# Antibody variants against a DUF2285 domain-containing protein

The surface this antibody Fv covered on its target, a DUF2285 domain-containing protein from Hyphomicrobiales, was mostly helical. It offered an aromatic patch, a stretch rich in positive charge and a short loop of threonine and serine. None of these binders was made or tested, and all structures and outcomes were computed.

Target: MPKQPNSHIANAAPTSSVPTGYDEDRMLTYIRLLDASAEGTDWREVARIVLHIDPEREPERAFRAWATHLARARWMTRKRNELRQLHDEWWG

Starting design: VH: QVQLVQSGAEVKKPGASVKVSCKASGYTYTADQANWVRQATGQGLEWMGWIYPEIGSTGYAQKFQGRVTMTRNTSISTAYMELSSLRSEDTAVYYCARNSLVDLDGILYYWGQGTTVTVSS VL: QSVLTQPPSVSAAPGQKVTISCSGSSSNIESLYVSWYQQLPGTAPKLLIYDDDDRPSGIPDRFSGSKSGTSATLGITGLQTGDEADYYCGTLEDVDSTTIVFGGGTKLTVL

Structure prediction before any mutation:
Amino acid sequence: MPKQPNSHIANAAPTSSVPTGYDEDRMLTYIRLLDASAEGTDWREVARIVLHIDPEREPERAFRAWATHLARARWMTRKRNELRQLHDEWWG
Amino acid sequence: QVQLVQSGAEVKKPGASVKVSCKASGYTYTADQANWVRQATGQGLEWMGWIYPEIGSTGYAQKFQGRVTMTRNTSISTAYMELSSLRSEDTAVYYCARNSLVDLDGILYYWGQGTTVTVSS
Amino acid sequence: QSVLTQPPSVSAAPGQKVTISCSGSSSNIESLYVSWYQQLPGTAPKLLIYDDDDRPSGIPDRFSGSKSGTSATLGITGLQTGDEADYYCGTLEDVDSTTIVFGGGTKLTVL
Repeated sequence: MPKQPNSHIANAAPTSSVPTGYDEDRMLTYIRLLDASAEGTDWREVARIVLHIDPEREPERAFRAWATHLARARWMTRKRNELRQLHDEWWG
Repeated sequence: QVQLVQSGAEVKKPGASVKVSCKASGYTYTADQANWVRQATGQGLEWMGWIYPEIGSTGYAQKFQGRVTMTRNTSISTAYMELSSLRSEDTAVYYCARNSLVDLDGILYYWGQGTTVTVSS
Repeated sequence: QSVLTQPPSVSAAPGQKVTISCSGSSSNIESLYVSWYQQLPGTAPKLLIYDDDDRPSGIPDRFSGSKSGTSATLGITGLQTGDEADYYCGTLEDVDSTTIVFGGGTKLTVL
């Protein structure tokens, strides 16, 4: 079941060294960014469609939001895998 | 393999300008920042600023605001840093450094070989 | 003076362990990820550790990173003469900044 598409997108993704509430609320957005990246979709279209930022009106805002949230999505994938491995070791 | 190759050493007089280039190879058009970092002899690393080559936007360290200009030519995968009104204390090795699309902001994954700029009268 | 504080030098014998500290604040070290760079004599810096404790491909596991509170630590075990270098920590200035700040650097001597 998809989350509401209206989650607010900050101008830049968090730089916190741990996952935040912002990240948890945007997991669907992160998945869509990763899918678009795997498909080779142009960042302008991703910003418009996934992040709801018009790259022609606000090119710097759109680019930074896209670049930072994509990087955060990839980081989240790594951290979730690491946490899962530690969890399995404790319960296994 | 990603490489950053910088222009050659420069000798300048006080008051002149210098423009250092940094050509990237081994990856195409990306979302990463190009950063410039300098290091005076026997000193530490000093961050100067960034440019996003895709769109040309920049952010400069306060110390260099007004003297530094960062530009790029995407058709030849090259970033530039120009420093004006040179003084003897600008004598340093100037590095370009870049993250990659998969890394967070502020991580300098790839480094150029450095460009020595000497400012002497 | 650097926002991030490192000891100016450390030394140890081959085969031993050494740690290098990087002291910052709640606005950088404590809340943001820390990177470490190695600079061998006469060369450009090289990324050694990112995201506090992750190693890029090709960096051996005898290099490690950690942090506690406002302090980050680079650990090096099994010291080799080729580890003799300057080591720098780095972070963003704070959560809302694109400014990168570096520690003052630590010269490691292997004797």

Binder residues carry VH or VL, and all others belong to the target. Numbering runs sequentially along each chain and follows no antibody scheme.

In the starting model, CDR-H1 and CDR-H2 met the aromatic patch of W43, F63 and W66. CDR-H3 lay along the helix from L70 to W75, while VL reached R78 and the loop from T15 to S17.

## Design 1: VH E54Q

With VH E54Q, the complex was predicted to form far less readily than with the starting design. This CDR-H2 glutamate had hydrogen-bonded to W43, rested against W43 and F63, and formed a salt bridge with R44. Glutamine has a similar shape but no charge, suggesting that the salt bridge mattered. The variant gave no reliable pose, and the start remained the current lead.

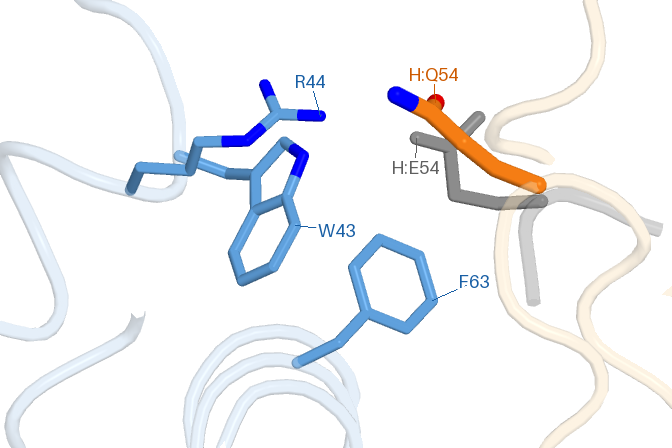
VH E54Q is shown near W43, R44 and F63, with the old side chain gray, the new one orange and target residues blue. These views use one predicted model apiece and draw its polar contacts as dashes; the text goes by what most predictions agree on, which may be fewer bonds.

## Design 2: VL S31N

The predicted outcome of VL S31N was a loss of binding. In CDR-L1, the serine's backbone had hydrogen-bonded to the backbone of S17, whereas the variant could not be placed with confidence. Asparagine could in principle make the same bond, so that contact alone did not explain the loss.

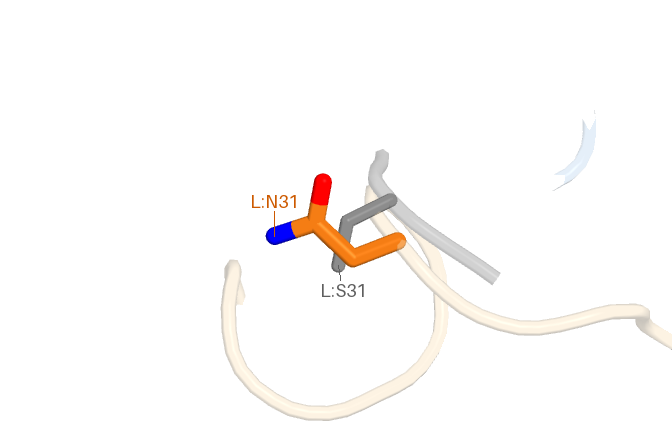
VL S31N is shown with no target residue close enough to draw.

## Design 3: VH A31F

Compared with the current lead, VH A31F produced far looser predicted binding. The CDR-H1 alanine had nestled against F63 and W66. No dependable pose emerged with phenylalanine, probably because its ring could not fit a space suited to a methyl group.

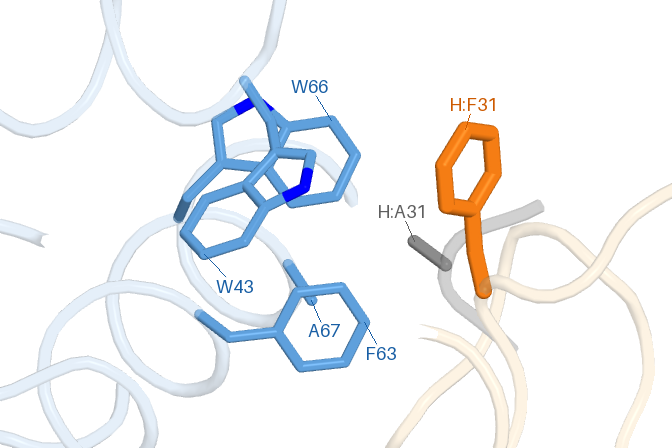
VH A31F is shown with W43, F63, W66 and A67.

## Design 4: VH Y52R/D103L and VL S31E/Y50F

Carrying VH Y52R/D103L and VL S31E/Y50F, the binder was expected to bind far less readily. VH Y52 had leaned on F63 and VL S31 had bonded to S17, while VH D103 and VL Y50 only grazed A71 and R78, respectively. Trading an aromatic contact for a charge may have hurt, but with simultaneous changes and no trustworthy pose, no single substitution could be blamed.

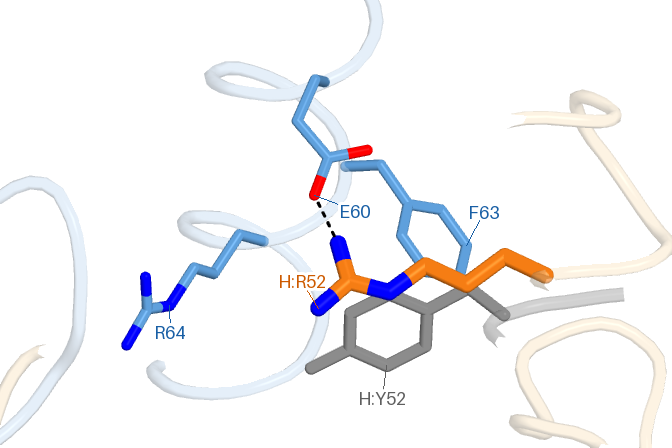
VH Y52R is shown with E60, F63 and R64.

## Design 5: VH L101W

Far weaker binding was computed for VH L101W. The CDR-H3 leucine had lain against L70 and R74, and the variant found no convincing placement. Tryptophan is also hydrophobic, so its bulk against the helix was the likelier problem.

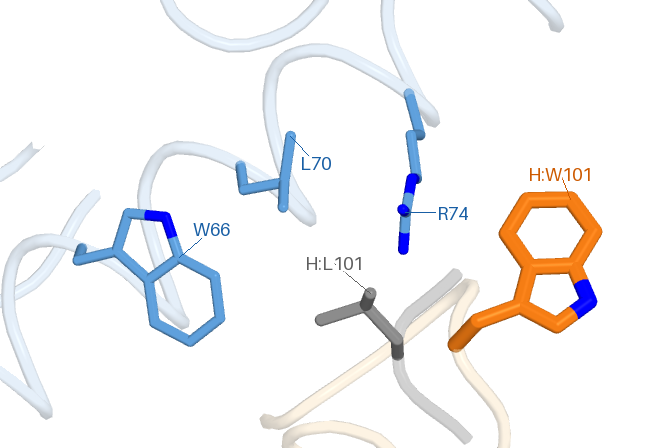
VH L101W is shown with W66, L70 and R74.

## Design 6: VL L92H

In silico, VL L92H left affinity about the same, and it was not kept. The CDR-L3 leucine had touched T15, whereas histidine made no lasting contact. Elsewhere, VH V102 gained a backbone hydrogen bond to R74 and VH L104 lost contact with A71. The leucine's contact therefore seemed minor or readily offset.

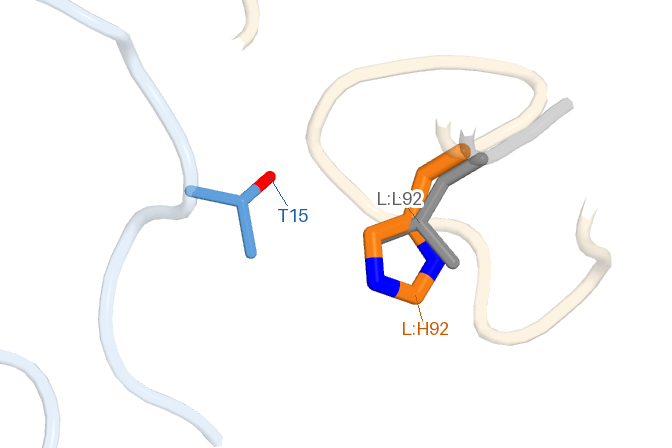
VL L92H is shown with T15.

## Design 7: VH E54D

With VH E54D, the complex was predicted to form far less readily, and no reliable pose remained. Aspartate keeps the charge but is one methylene shorter, and probably could not reach W43 and R44 as glutamate had. Together with design 1, this suggested that the position needed both charge and length.

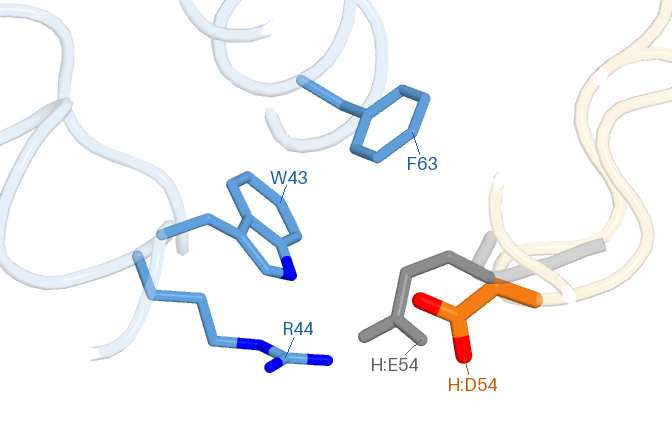
VH E54D is shown with W43, R44 and F63.

## Design 8: VH D105P

The predicted outcome of VH D105P was a large improvement, and this design became the current lead. The contacts did not explain it: aspartate had only brushed T68, proline held no steady contact, and VH L104 lost its contact with A71. Proline restricts the backbone and may have favored a suitable CDR-H3 shape. Removing a charge with no evident partner on the target could also have helped.

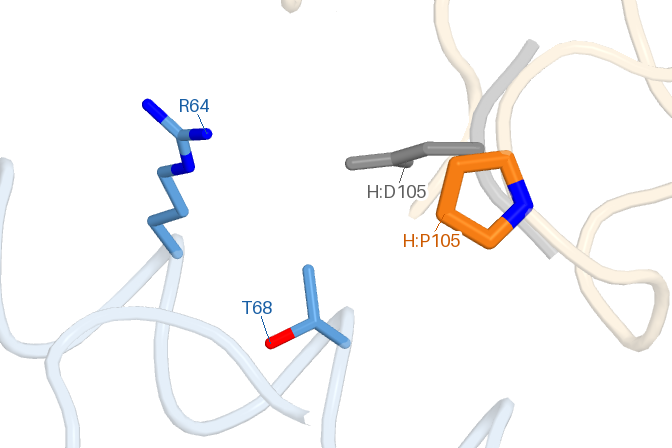
VH D105P is shown with R64 and T68.

## Design 9: VH E54L/L104I and VL S31N/Y50E

Against the current lead, VH E54L/L104I with VL S31N/Y50E produced far looser predicted binding and no credible pose. Leucine at VH 54 could supply neither the salt bridge to R44 nor a side-chain hydrogen bond to W43. VL S31N, at the S17 contact, had already fared poorly alone. Both were plausible causes, though inseparable from the changes at VH L104, which had rested on W75, and VL Y50, which had skimmed R78.

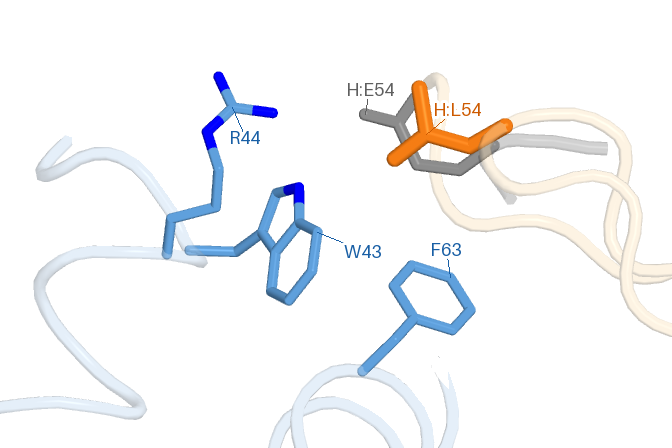
VH E54L is shown with W43, R44 and F63.

## Design 10: VH W50F

Given VH W50F, the binder was expected to bind more readily, and the substitution joined VH D105P in the current lead. Both rings at this CDR-H2 position made only glancing contact with R64. Elsewhere, VH D103 settled against R74, and VL D54 lost its salt bridge with R78. The smaller ring may have let neighboring loops shift, but no direct contact accounted for the gain.

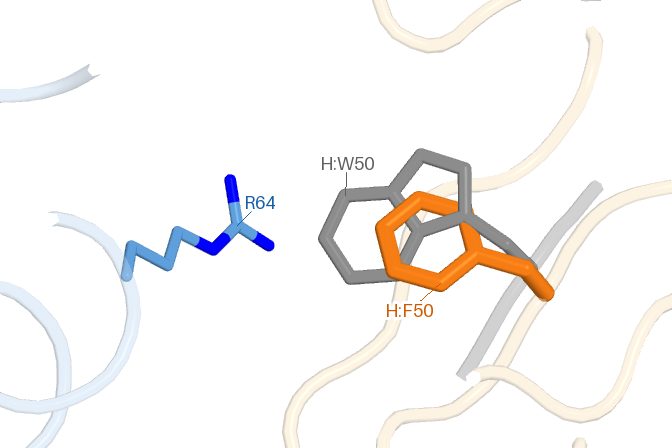
VH W50F is shown with R64.

## Design 11: VL Y33F

Essentially unaltered binding was computed for VL Y33F, so the current lead stood. The CDR-L1 tyrosine had touched T15, while phenylalanine, lacking the hydroxyl, lay against S16, S17 and W75. T15 gained a contact with VL L32 and a backbone hydrogen bond with VL D96, and VH L104 returned to A71. However, VH D103 lost its packing and salt bridge with R74, and VL D51 its hydrogen bond to W75. Gains and losses apparently balanced.

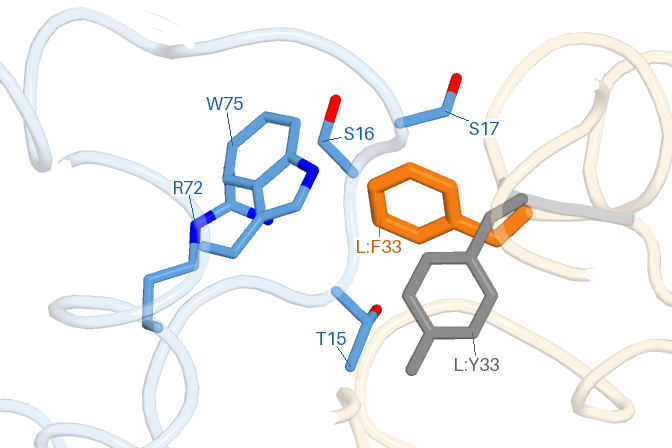
VL Y33F is shown with T15, S16, S17, R72 and W75.

## Design 12: VH L101E

In silico, VH L101E made little difference to affinity, and the current lead was unchanged. In that lead, the leucine no longer had a stable target contact. Glutamate made a backbone hydrogen bond to R74, but VH D103 gave up its packing and salt bridge with that arginine, perhaps an even exchange. Tolerance of glutamate supported size as the trouble in design 5.

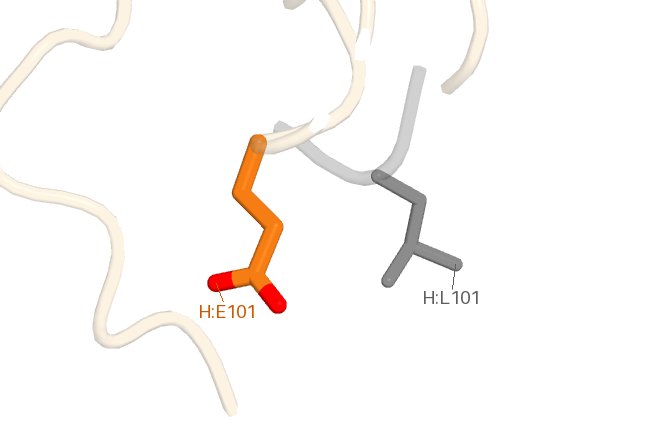
VH L101E is shown with the old binder laid onto the new pose and no target residue close enough to draw.

## Design 13: VH F50W/L101E/V102E and VL Y33F

With VH F50W/L101E/V102E and VL Y33F, the complex was predicted to form more readily, and this became the current lead. VH E101 again made a backbone hydrogen bond to R74, and VH E102 made one to R78, which valine had scarcely reached. VL F33 met S16, S17 and W75 in place of T15, while the restored VH W50 had no persistent contact.

As in design 11, VH L104 gained A71 and VL L32 gained T15, while VH D103 released R74 and VL D51 lost its bond to W75. Extra negative charge plausibly suited this basic helix, although neither glutamate formed a salt bridge. VH V102E was never tried alone, so the gain belonged to the combination.

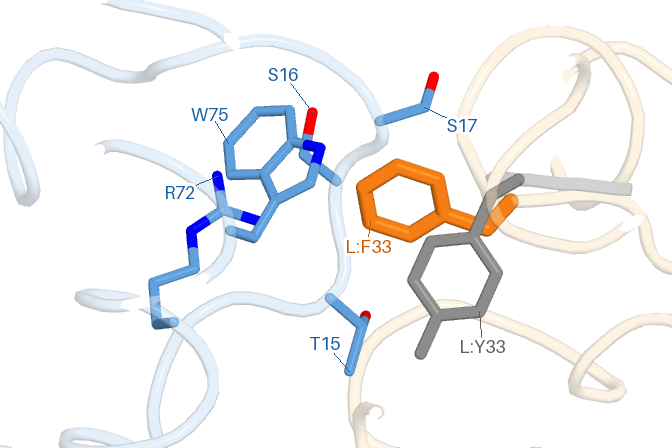
VL Y33F is shown with T15, S16, S17, R72 and W75.

## Design 14: VH I55L/E101Q/D103A and VL S31T

The predicted outcome of VH I55L/E101Q/D103A with VL S31T was a loss, and the set was dropped. VH L55 kept isoleucine's contacts with W43, E60 and F63 and added P59, while VH P105 gained A71. VH Q101 rested on R74 without the earlier hydrogen bond, and VH A103 lost aspartate's faint touch on A71. VL T31 kept the backbone-to-backbone bond with S17 but lost serine's further bond there. Removing negative charge near the basic helix may have outweighed the added packing, though no cause was isolated.

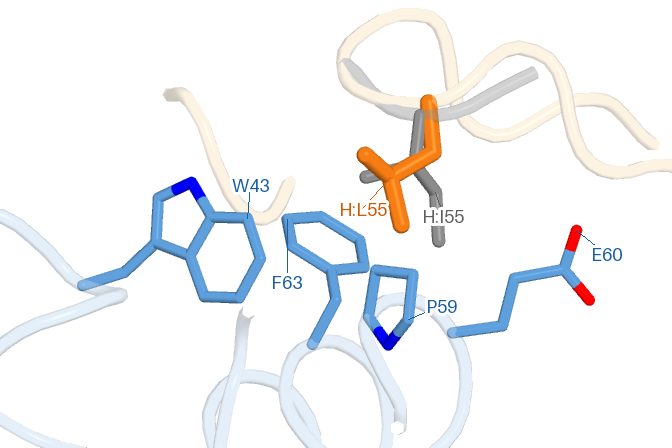
VH I55L is shown with W43, P59, E60 and F63.

## Design 15: VH D103T

Compared with the current lead, VH D103T produced about equivalent predicted binding and was not kept. Aspartate had only grazed A71, and threonine made no consistent contact. This particular charge seemed dispensable in this background.

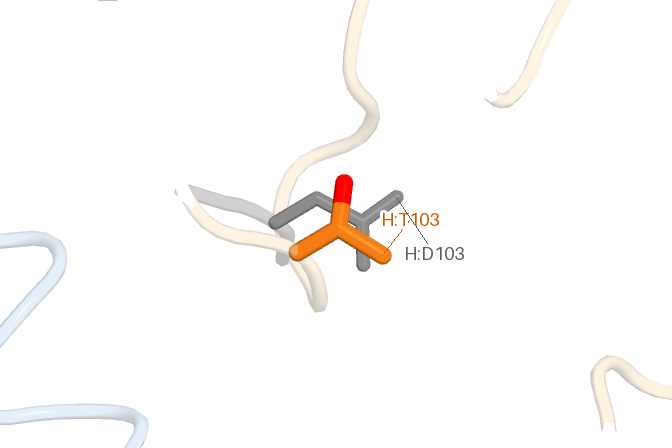
VH D103T is shown with no target residue close enough to draw.

## What this target wants from a binder

Design 13 was the best overall, with far better predicted binding than the start. It carried VH L101E/V102E/D105P and VL Y33F, with VH 50 back to tryptophan.

Final design: VH: QVQLVQSGAEVKKPGASVKVSCKASGYTYTADQANWVRQATGQGLEWMGWIYPEIGSTGYAQKFQGRVTMTRNTSISTAYMELSSLRSEDTAVYYCARNSEEDLPGILYYWGQGTTVTVSS VL: QSVLTQPPSVSAAPGQKVTISCSGSSSNIESLFVSWYQQLPGTAPKLLIYDDDDRPSGIPDRFSGSKSGTSATLGITGLQTGDEADYYCGTLEDVDSTTIVFGGGTKLTVL

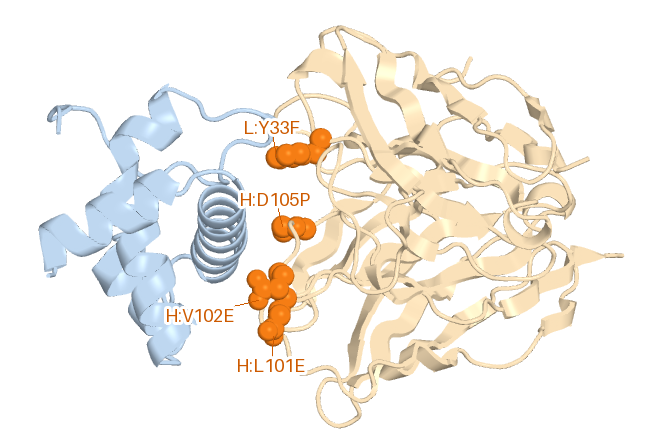
The final complex is shown with the target pale blue, the binder pale orange and side chains that differ from the start as orange spheres.

At the aromatic patch, the predictions favored glutamate at VH 54 to reach W43 and R44, and a small residue at VH 31 against W66. Aromatic VH Y52 and aliphatic VH I55 covered F63, though neither was varied alone.

Along the basic helix, they favored proline at VH 105, the largest gain from a single substitution. The best model also presented an acidic surface there, with VH E101 and VH E102 at R74 and R78, VL D51 paired with R78, and VL D53 and VL D54 with K79. At the target's loop, serine was preferred at VL 31, while VL 33 accepted tyrosine or phenylalanine.

The predictions argued against shortening or neutralizing VH E54, placing large rings at VH 31 or VH 101, and putting asparagine at VL 31.